Nanobody changes at a site on 30S ribosomal protein S8

A tryptophan on a strand of 30S ribosomal protein S8 from Pucciniales marked the site where the starting nanobody was modelled, with helices carrying acidic residues nearby. All structures and effects described here were predictions from a structural model, and none was verified by experiment.

Target sequence: MSRRIIRPSLPYDLCAHLQNSARSRFRTVPVPSSALNLSLLSILLDQGFISSLTRGTTKAPDPVGFLASPISQRRLWIEHKFRDEQPVLRAAKLVSKPSLRVYKDRELLTRFISQQLTLGEICVVRSIDGQFLWEAREALKHLDNQQSIEVICRVSS

Starting nanobody: EVQLVESGGGLVKPGGSLRLSCAASGFTFSTRAMAWFRQAPGKEREFVSAIDVVGSTEYADSVKGRFTISRDNAKNSLYLQMNSLRAEDTAVYYCARNSFGFGLSSLSSYHYWGQGTLVTVSS

Predicted structure:
Amino acid sequence: MSRRIIRPSLPYDLCAHLQNSARSRFRTVPVPSSALNLSLLSILLDQGFISSLTRGTTKAPDPVGFLASPISQRRLWIEHKFRDEQPVLRAAKLVSKPSLRVYKDRELLTRFISQQLTLGEICVVRSIDGQFLWEAREALKHLDNQQSIEVICRVSS
Amino acid sequence: EVQLVESGGGLVKPGGSLRLSCAASGFTFSTRAMAWFRQAPGKEREFVSAIDVVGSTEYADSVKGRFTISRDNAKNSLYLQMNSLRAEDTAVYYCARNSFGFGLSSLSSYHYWGQGTLVTVSS
């Protein structure tokens, strides 16, 4: 594959797992420990969609056990947040998909936020160099008019 | 407004110790990875150490075993304990907040910075 473009991965397993576990009303759930998962979950923690984030094993939250575990068995454990007995995180849906990645410049991202996001919904975006994530409104503080950013997912309550 | 205010810099002899502090305000401290960078005269800003939201730490090879990063989320404070200081550790040290970067050591993942505190290691 001499023309293969290496693109950063998408968090479709994580988004599906978060949505399904919230719908099933699980309070504490594990996900594989990865840089992408840690960054995305950190945004969700910062934005108030989940109530905690800790390191653990396949069995439980356990920061000490995390360090002792093989990499493949390391997990990030989150707690879903509930308000009025409903999960705060109700939907986590990809915008970029493997078949079609979605990029927006500053103007398009501004319009997307104002016109397509519902009240309380956030959008997670990724820098073009693939090295970090932002919440979309935070990204607008740092993008110039000619820069684009990848639109990863929408998370809503 | 995000504010990061460093303190604890000063003049110290080689082999000595210093403890740097960074007081954070204007954001939820406990949900953000935080780092120390430094910049010596005539050099580019370089990574020193970072600590993420789950307590994982990273260190530049040049400081491993001598420096210890820590955070106190109840006090919104980041710390750097610097032991066995060397002349090459002389620099302005900066506190920085990570913008959810995949690598904690990448300068491009940091968009909020303190004003810096000077550390001078000299006989």
């Amino acid at each position: 594959m001499s023309r293969r473009i290496i693109r950063p991965s998408l968090p479709y397993d994580l988004c599906a797992h978060l949505q399904n576990s919230a719908r099933s009303r699980f309070r504490t759930v594990p996900v594989p420990s990865s840089a992408l998962n840690l960054s995305l979950l950190s945004i969700l923690l910062d934005q108030g969609f989940i109530s905690s984030l800790t390191r653990g094993t396949t069995k439980a939250p356990d920061p000490v056990g995390f360090l002792a575990s093989p990499i493949s068995q390391r997990r990030l454990w989150i707690e879903h947040k509930f308000r009025d007995e409903q999960p705060v995180l109700r939907a986590a849906k990809l915008v970029s998909k493997p078949s079609l990645r979605v990029y927006k410049d500053r103007e398009l991202l501004t319009r997307f936020i104002s016109q397509q996001l519902t009240l309380g919904e956030i959008c997670v975006v990724r820098s073009i160099d693939g090295q970090f994530l932002w919440e979309a409104r935070e990204a607008l503080k740092h993008l110039d008019n000619q820069q684009s950013i990848e639109v990863i997912c929408r998370v809503s309550s | 407004e995000v504010q990061l205010v460093e303190s604890g810099g000063g003049l110290v002899k080689p082999g000595g110790s210093l403890r740097l502090s960074c007081a954070a305000s204007g954001f939820t401290f406990s949900t953000r990875a935080m780092a120390w960078f430094r910049q010596a005269p005539g050099k580019e800003r370089e990574f020193v150490s970072a600590i993420d939201v789950v307590g994982s730490t990273e260190y530049a090879d040049s400081v491993k075993g001598r420096f210890t990063i820590s955070r106190d989320n109840a006090k919104n404070s980041l710390y750097l304990q610097m032991n066995s200081l060397r002349a090459e550790d002389t620099a302005v040290y900066y506190c920085a907040r990570n913008s959810f970067g995949f690598g904690l050591s990448s300068l491009s993942s940091y968009h909020y910075w303190g004003q810096g505190t000077l550390v001078t290691v000299s006989s």

Residues were numbered sequentially along each chain, without an antibody numbering scheme. Each mutant carried one change to the binder and was compared with the baseline, the best design up to that point.

The first mutant changed histidine 111 to tryptophan in CDR3, where the histidine lay against the target's Phe132, Trp134 and His142. According to the prediction, it bound far worse than the baseline. The new ring still met Trp134 and His142 but left Phe132 for Glu138 and Ala139. The binder's Ser99 traded packing on Trp134 for a backbone hydrogen bond, and its Phe102 lost the target's Arg126 and Gly130. The larger ring probably displaced the loop.

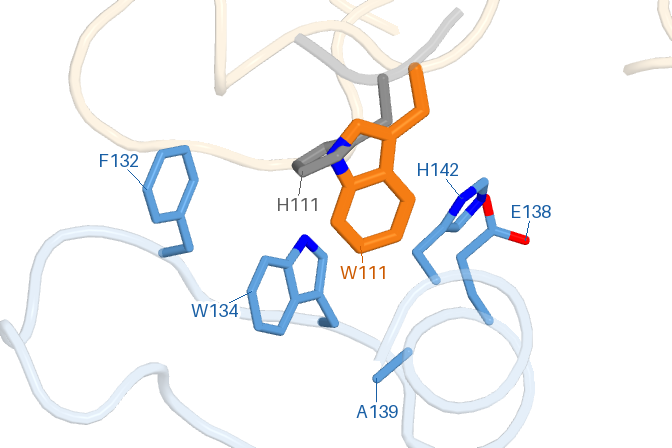
Histidine 111 to tryptophan, with the old side chain in gray, the new one in orange, and target Phe132, Trp134, Glu138, Ala139 and His142 in blue. Throughout, dashed lines are the polar contacts of just the one model drawn; the text goes by what most predictions agree on, which may be fewer bonds.

In CDR2, serine 56 to tyrosine replaced a residue that hydrogen-bonded to the target's Arg55. In silico, affinity declined sharply. The mutant could not be placed reliably on the target, so its contacts were unknown. A bulky ring may not have fitted where serine made a short polar link.

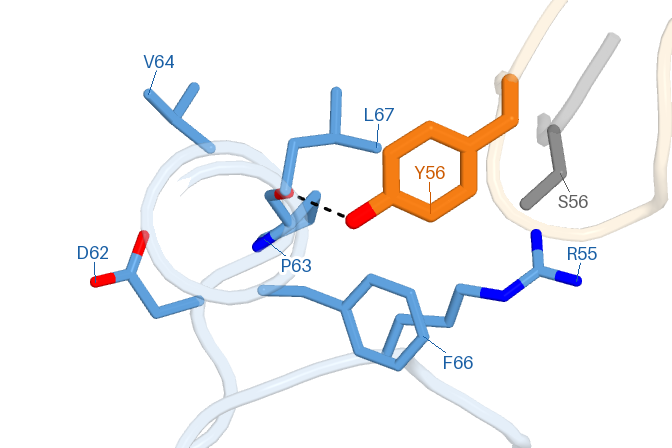
Serine 56 to tyrosine, shown with target Arg55, Asp62, Phe66 and nearby residues.

Glycine 101 to proline altered a CDR3 residue whose backbone hydrogen-bonded to the target's Ser39. The change made predicted binding much weaker, and no dependable pose emerged. Proline lacks an amide hydrogen and cannot adopt many of glycine's backbone angles, and either difference could have disrupted this stretch of the loop.

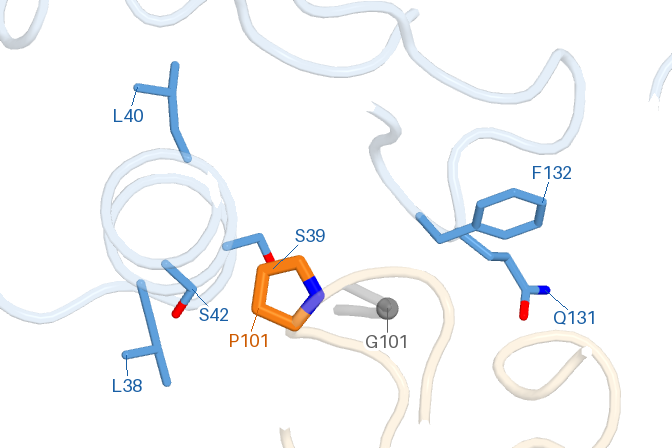
Glycine 101 to proline, laid onto the earlier design's pose, with target Leu38, Ser39, Ser42, Gln131 and Phe132.

Next door, phenylalanine 100 to tyrosine added a hydroxyl to a ring that rested on the target's Ser42, Ile43, Asp46 and Leu133, with backbone hydrogen bonds to Ser39 and Leu133. Predicted target engagement improved, and this mutant became the baseline. Tyr100 kept those contacts except the packing against Asp46. A more polar ring tip may have suited the surroundings, but no new contact explained the gain.

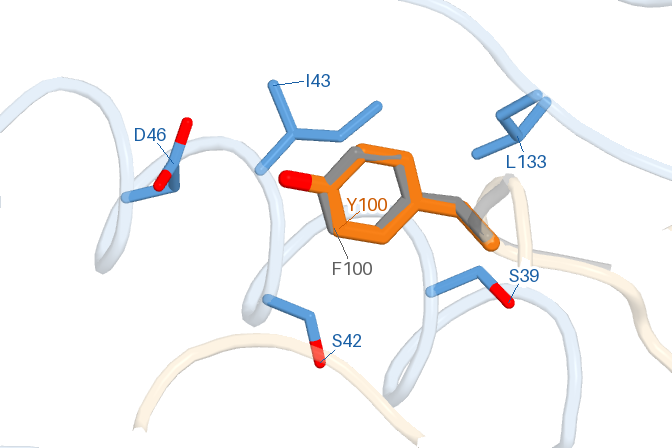
Phenylalanine 100 to tyrosine among target Ser39, Ser42, Ile43, Asp46 and Leu133.

In CDR1, threonine 31 to valine replaced a residue that touched the target's Leu45 and Asp46 and hydrogen-bonded to the latter. With this change, the binder appeared in the model to bind far less tightly. Val31 touched only Leu45, and the binder's Val54 came away from the target's Thr54. Valine is about the size of threonine but has a methyl in place of the hydroxyl, so the lost bond to Asp46 was the likely cause.

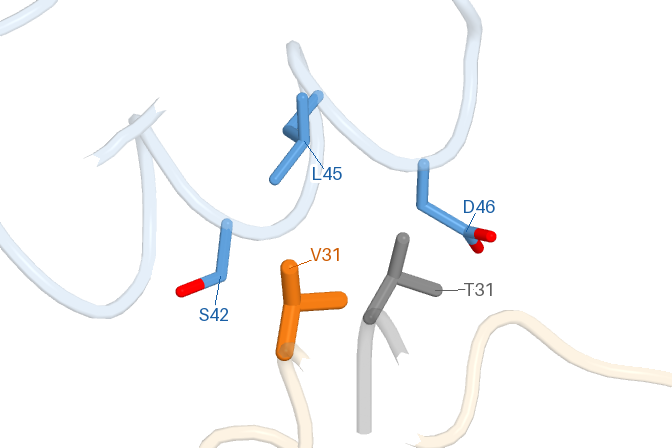
Threonine 31 to valine beside target Ser42, Leu45 and Asp46.

Tyrosine 100 to lysine put a flexible, charged chain in place of the CDR3 ring lying on the target's Ser42, Ile43 and Leu133. Per the model, this probably impaired recognition severely. No trustworthy complex was obtained. Lysine would have brought a charge near the nonpolar Ile43 and Leu133 while offering them no flat surface, a plausible reason for the loss.

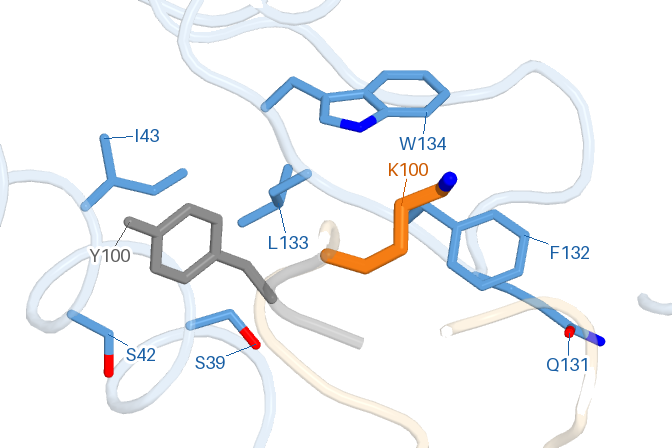
Tyrosine 100 to lysine, with target Ser39, Ser42, Ile43, Leu133 and Trp134.

Phenylalanine 102 to tryptophan enlarged another CDR3 ring. In the baseline it nestled among the target's Ala35, Leu36, Ser39, Arg126, Gly130, Gln131, Phe132 and Leu133, and its backbone hydrogen-bonded to that of Gln131. The mutant was predicted to bind far worse. Trp102 kept all the same partners, so the contacts did not explain the drop, though the pocket may have been tight for an indole.

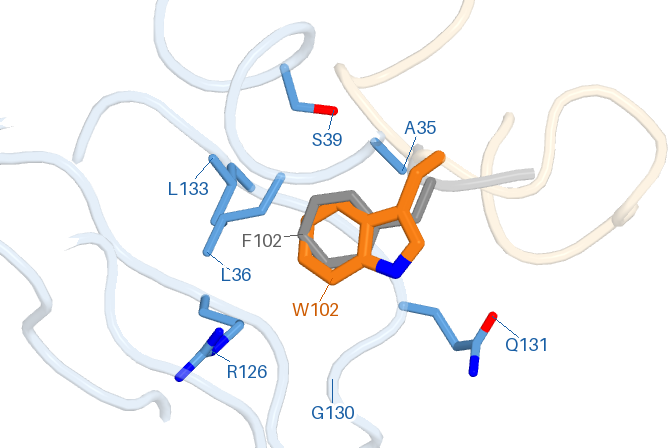
Phenylalanine 102 to tryptophan among target Ala35, Leu36, Ser39, Arg126, Gly130, Gln131 and Leu133.

Tyrosine 100 to methionine offered a flexible, nonpolar chain where the ring met the target's Ser42, Ile43 and Leu133. Computed affinity fell far below the baseline. Met100 still touched Ser42 and Ile43 and kept its backbone bond to Leu133, but lost the packing on Leu133 and the bond to Ser39. The binder's Ser99 and His111 stopped packing against the target's Trp134, although Ser99 gained a backbone bond to it. Taken with the lysine result, this suggested that the position needed a ring, and that hydrophobicity alone was not enough.

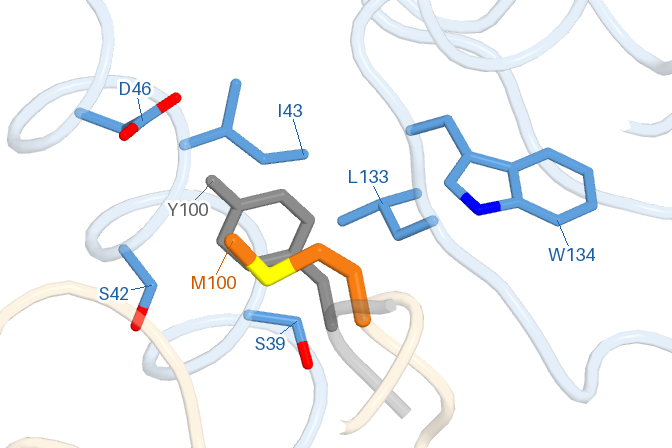
Tyrosine 100 to methionine, with target Ser39, Ser42, Ile43, Asp46, Leu133 and Trp134.

At the start of CDR3, arginine 97 to glutamate reversed the charge of a residue salt-bridged to the target's Glu138. The change made modelled binding much weaker and left the binder's placement uncertain. An attraction had presumably become a repulsion between two carboxylates.

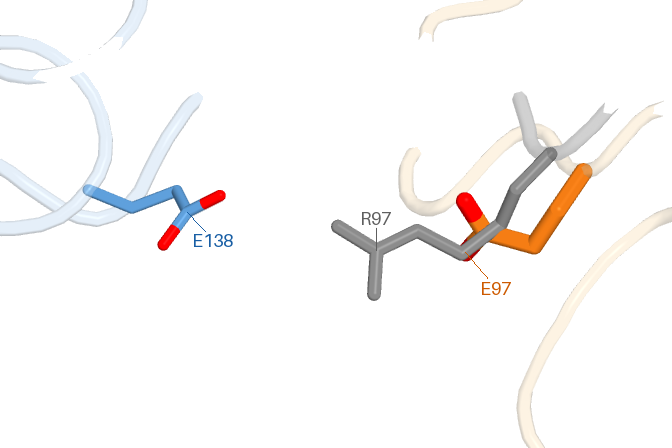
Arginine 97 to glutamate, with target Glu138.

Arginine 32 to asparagine removed a CDR1 charge that paired with the target's Asp46. With asparagine there, the binder was expected to hold the target far less tightly. The model settled on no reliable arrangement. A short, neutral amide was probably a poor substitute for the salt bridge.

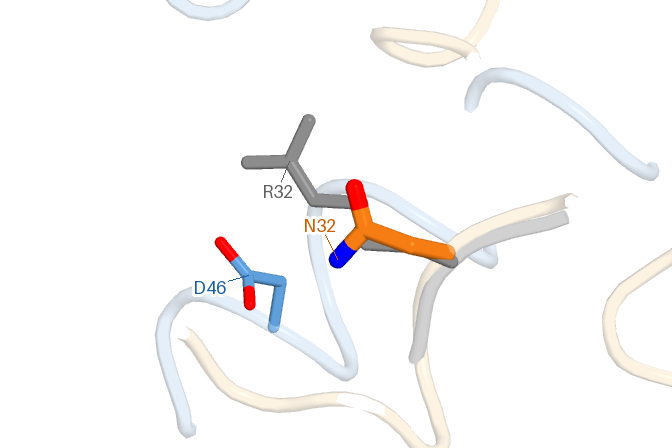
Arginine 32 to asparagine, with target Asp46.

Phenylalanine 102 to proline took the aromatic ring from its pocket between the target's Leu36 helix and Gln131 loop. Per the model, recognition was probably much impaired. Pro102 reached only Ala35 and Gln131 and made no backbone bond to Gln131, while the binder's Tyr112 lost its hydrogen bond to the target's His142. Proline likely left the pocket underfilled, and its backbone nitrogen could not donate a hydrogen bond.

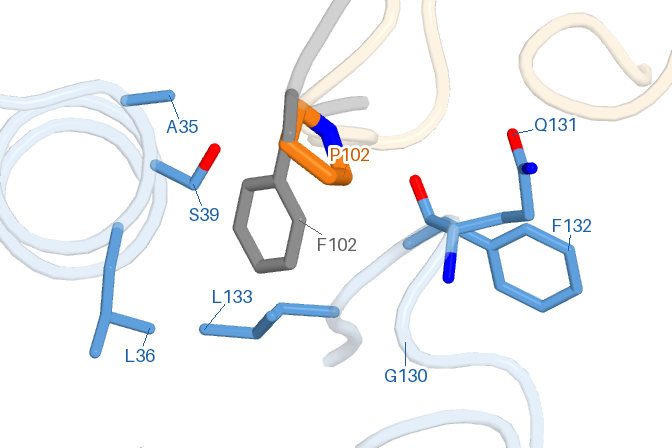
Phenylalanine 102 to proline, with target Ala35, Leu36, Ser39 and Gly130 through Leu133.

In CDR2, valine 53 to threonine added polarity to a residue that only grazed the target's Ser42, Leu45 and Leu53. According to the prediction, the mutant bound far worse than the baseline. Thr53 made no lasting contact, and the binder's neighbouring Val54 lost its packing against the target's Leu38, Leu53 and Thr54. Val53 may have mattered indirectly, by holding its neighbour against this largely nonpolar patch.

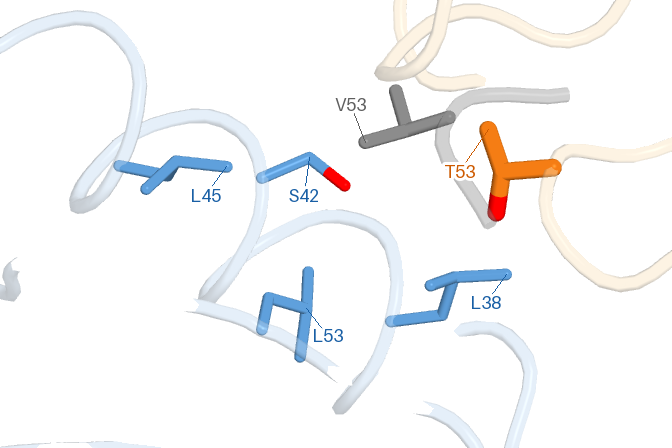
Valine 53 to threonine near target Leu38, Ser42, Leu45 and Leu53.

Serine 109 to proline changed a CDR3 residue in faint contact with the target's Gln131 and Phe132. In silico, affinity improved, and the mutant became the baseline, carrying both Tyr100 and Pro109. The proline settled against Phe132, and the binder's Ser108 gained a hydrogen bond to the target's Asp129. At the target's Ser39, Tyr100 added packing, and the Gly101 backbone bond seen in the starting design reappeared. Proline probably gave Phe132 a nonpolar partner while stiffening the loop in a useful shape.

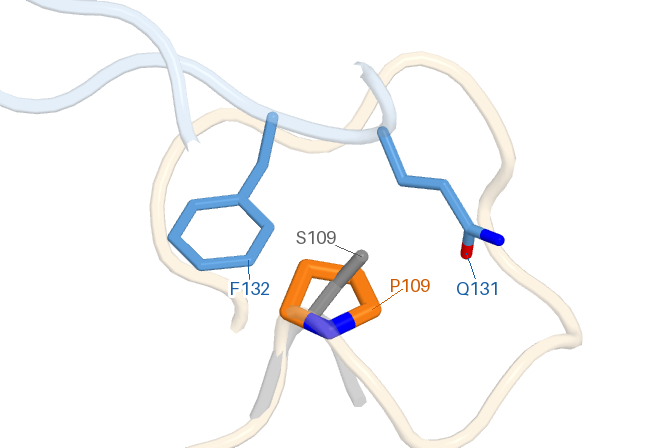
Serine 109 to proline beside target Gln131 and Phe132.

Phenylalanine 102 to tryptophan was then tried on this baseline, where the ring had the same pocket partners as before. The change again made predicted binding much weaker. Trp102 kept those partners and added a hydrogen bond to the backbone of the target's Gly130, but the binder's Gly101 lost its bond to the target's Ser39. Crowding by the larger ring may have outweighed the added bond.

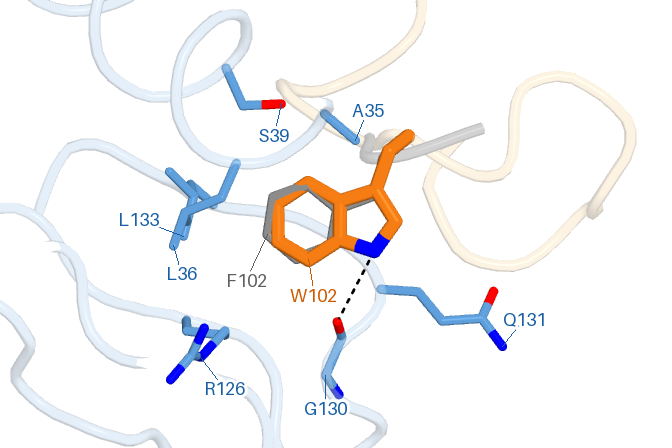
Phenylalanine 102 to tryptophan in the Pro109 design, with target Ala35, Leu36, Ser39, Arg126 and Gly130.

Phenylalanine 102 to proline was also repeated, replacing the residue that filled the pocket and paired with the backbone of the target's Gln131. With it, the modelled binder appeared to bind less tightly, a clear loss though less severe than before. Pro102 again touched only Ala35 and Gln131, and the binder's Gly101 let go of the target's Serine 39. An underfilled pocket remained the likely reason.

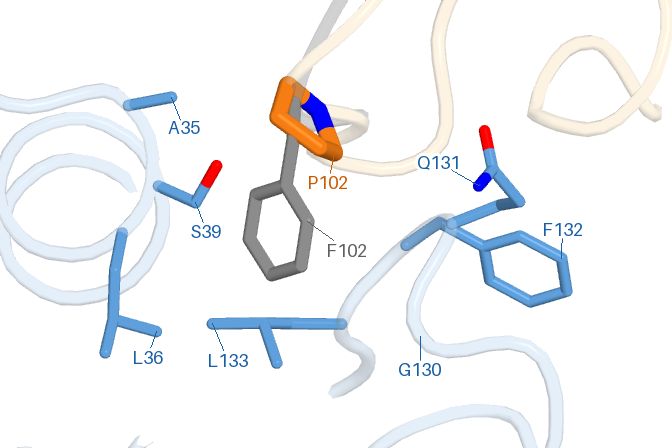
Phenylalanine 102 to proline in the Pro109 design, with target Ala35, Leu36, Ser39 and Gly130 through Leu133.

Arginine 32 to asparagine was made on the same baseline, in which the arginine formed salt bridges with both Asp46 and Glu138 of the target. Per the model, it probably damaged recognition badly. Asn32 only brushed Asp46, and the binder's Arg97 lost its own bridge to Glu138. Arg32 seemed to support a network of charges that asparagine could not sustain.

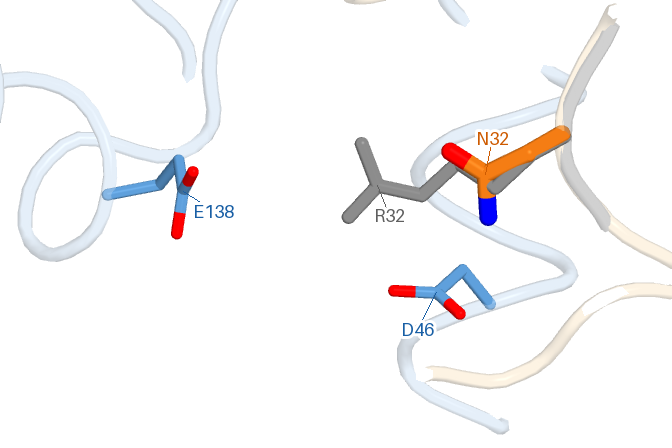
Arginine 32 to asparagine in the Pro109 design, with target Asp46 and Glu138.

The best design overall combined phenylalanine 100 to tyrosine with serine 109 to proline. It was predicted to bind far better than the starting nanobody, and its interface was modelled with confidence.

Final nanobody: EVQLVESGGGLVKPGGSLRLSCAASGFTFSTRAMAWFRQAPGKEREFVSAIDVVGSTEYADSVKGRFTISRDNAKNSLYLQMNSLRAEDTAVYYCARNSYGFGLSSLSPYHYWGQGTLVTVSS

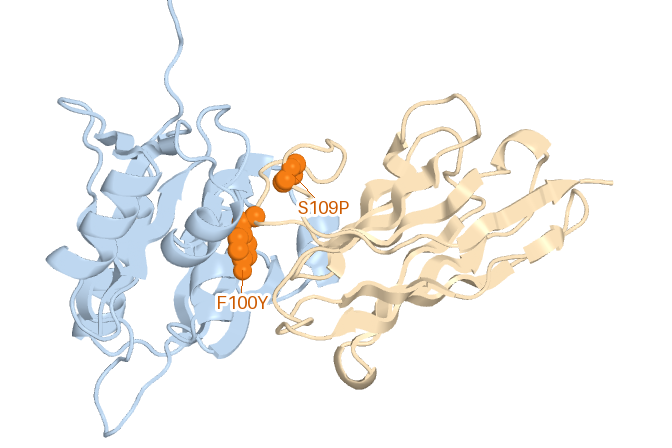
The whole final complex, with the target in pale blue, the binder in pale orange, and the binder's changed side chains, Tyr100 and Pro109, as orange spheres.

The predictions favored a binder whose CDR3 laid aromatic rings of suitable size between the target's Ser39 helix and Leu133 strand: tyrosine at 100 and phenylalanine at 102, joined by glycine and secured by backbone hydrogen bonds. They favored proline at 109 against the target's Phe132, and histidine over tryptophan at 111 beside its Trp134. Around this core, the target's acidic Asp46 and Glu138 were best served by the binder's Arg32 and Arg97 and the hydroxyl of Thr31. In CDR2, the preferred arrangement kept nonpolar Val53 beside Val54, with small, polar Ser56 facing the target's Arg55. The predictions argued against larger side chains at 56, 102 and 111, nonaromatic ones at 100, proline at 101 or 102, added polarity at 53, and loss of the hydroxyl at 31 or the positive charge at 32 or 97.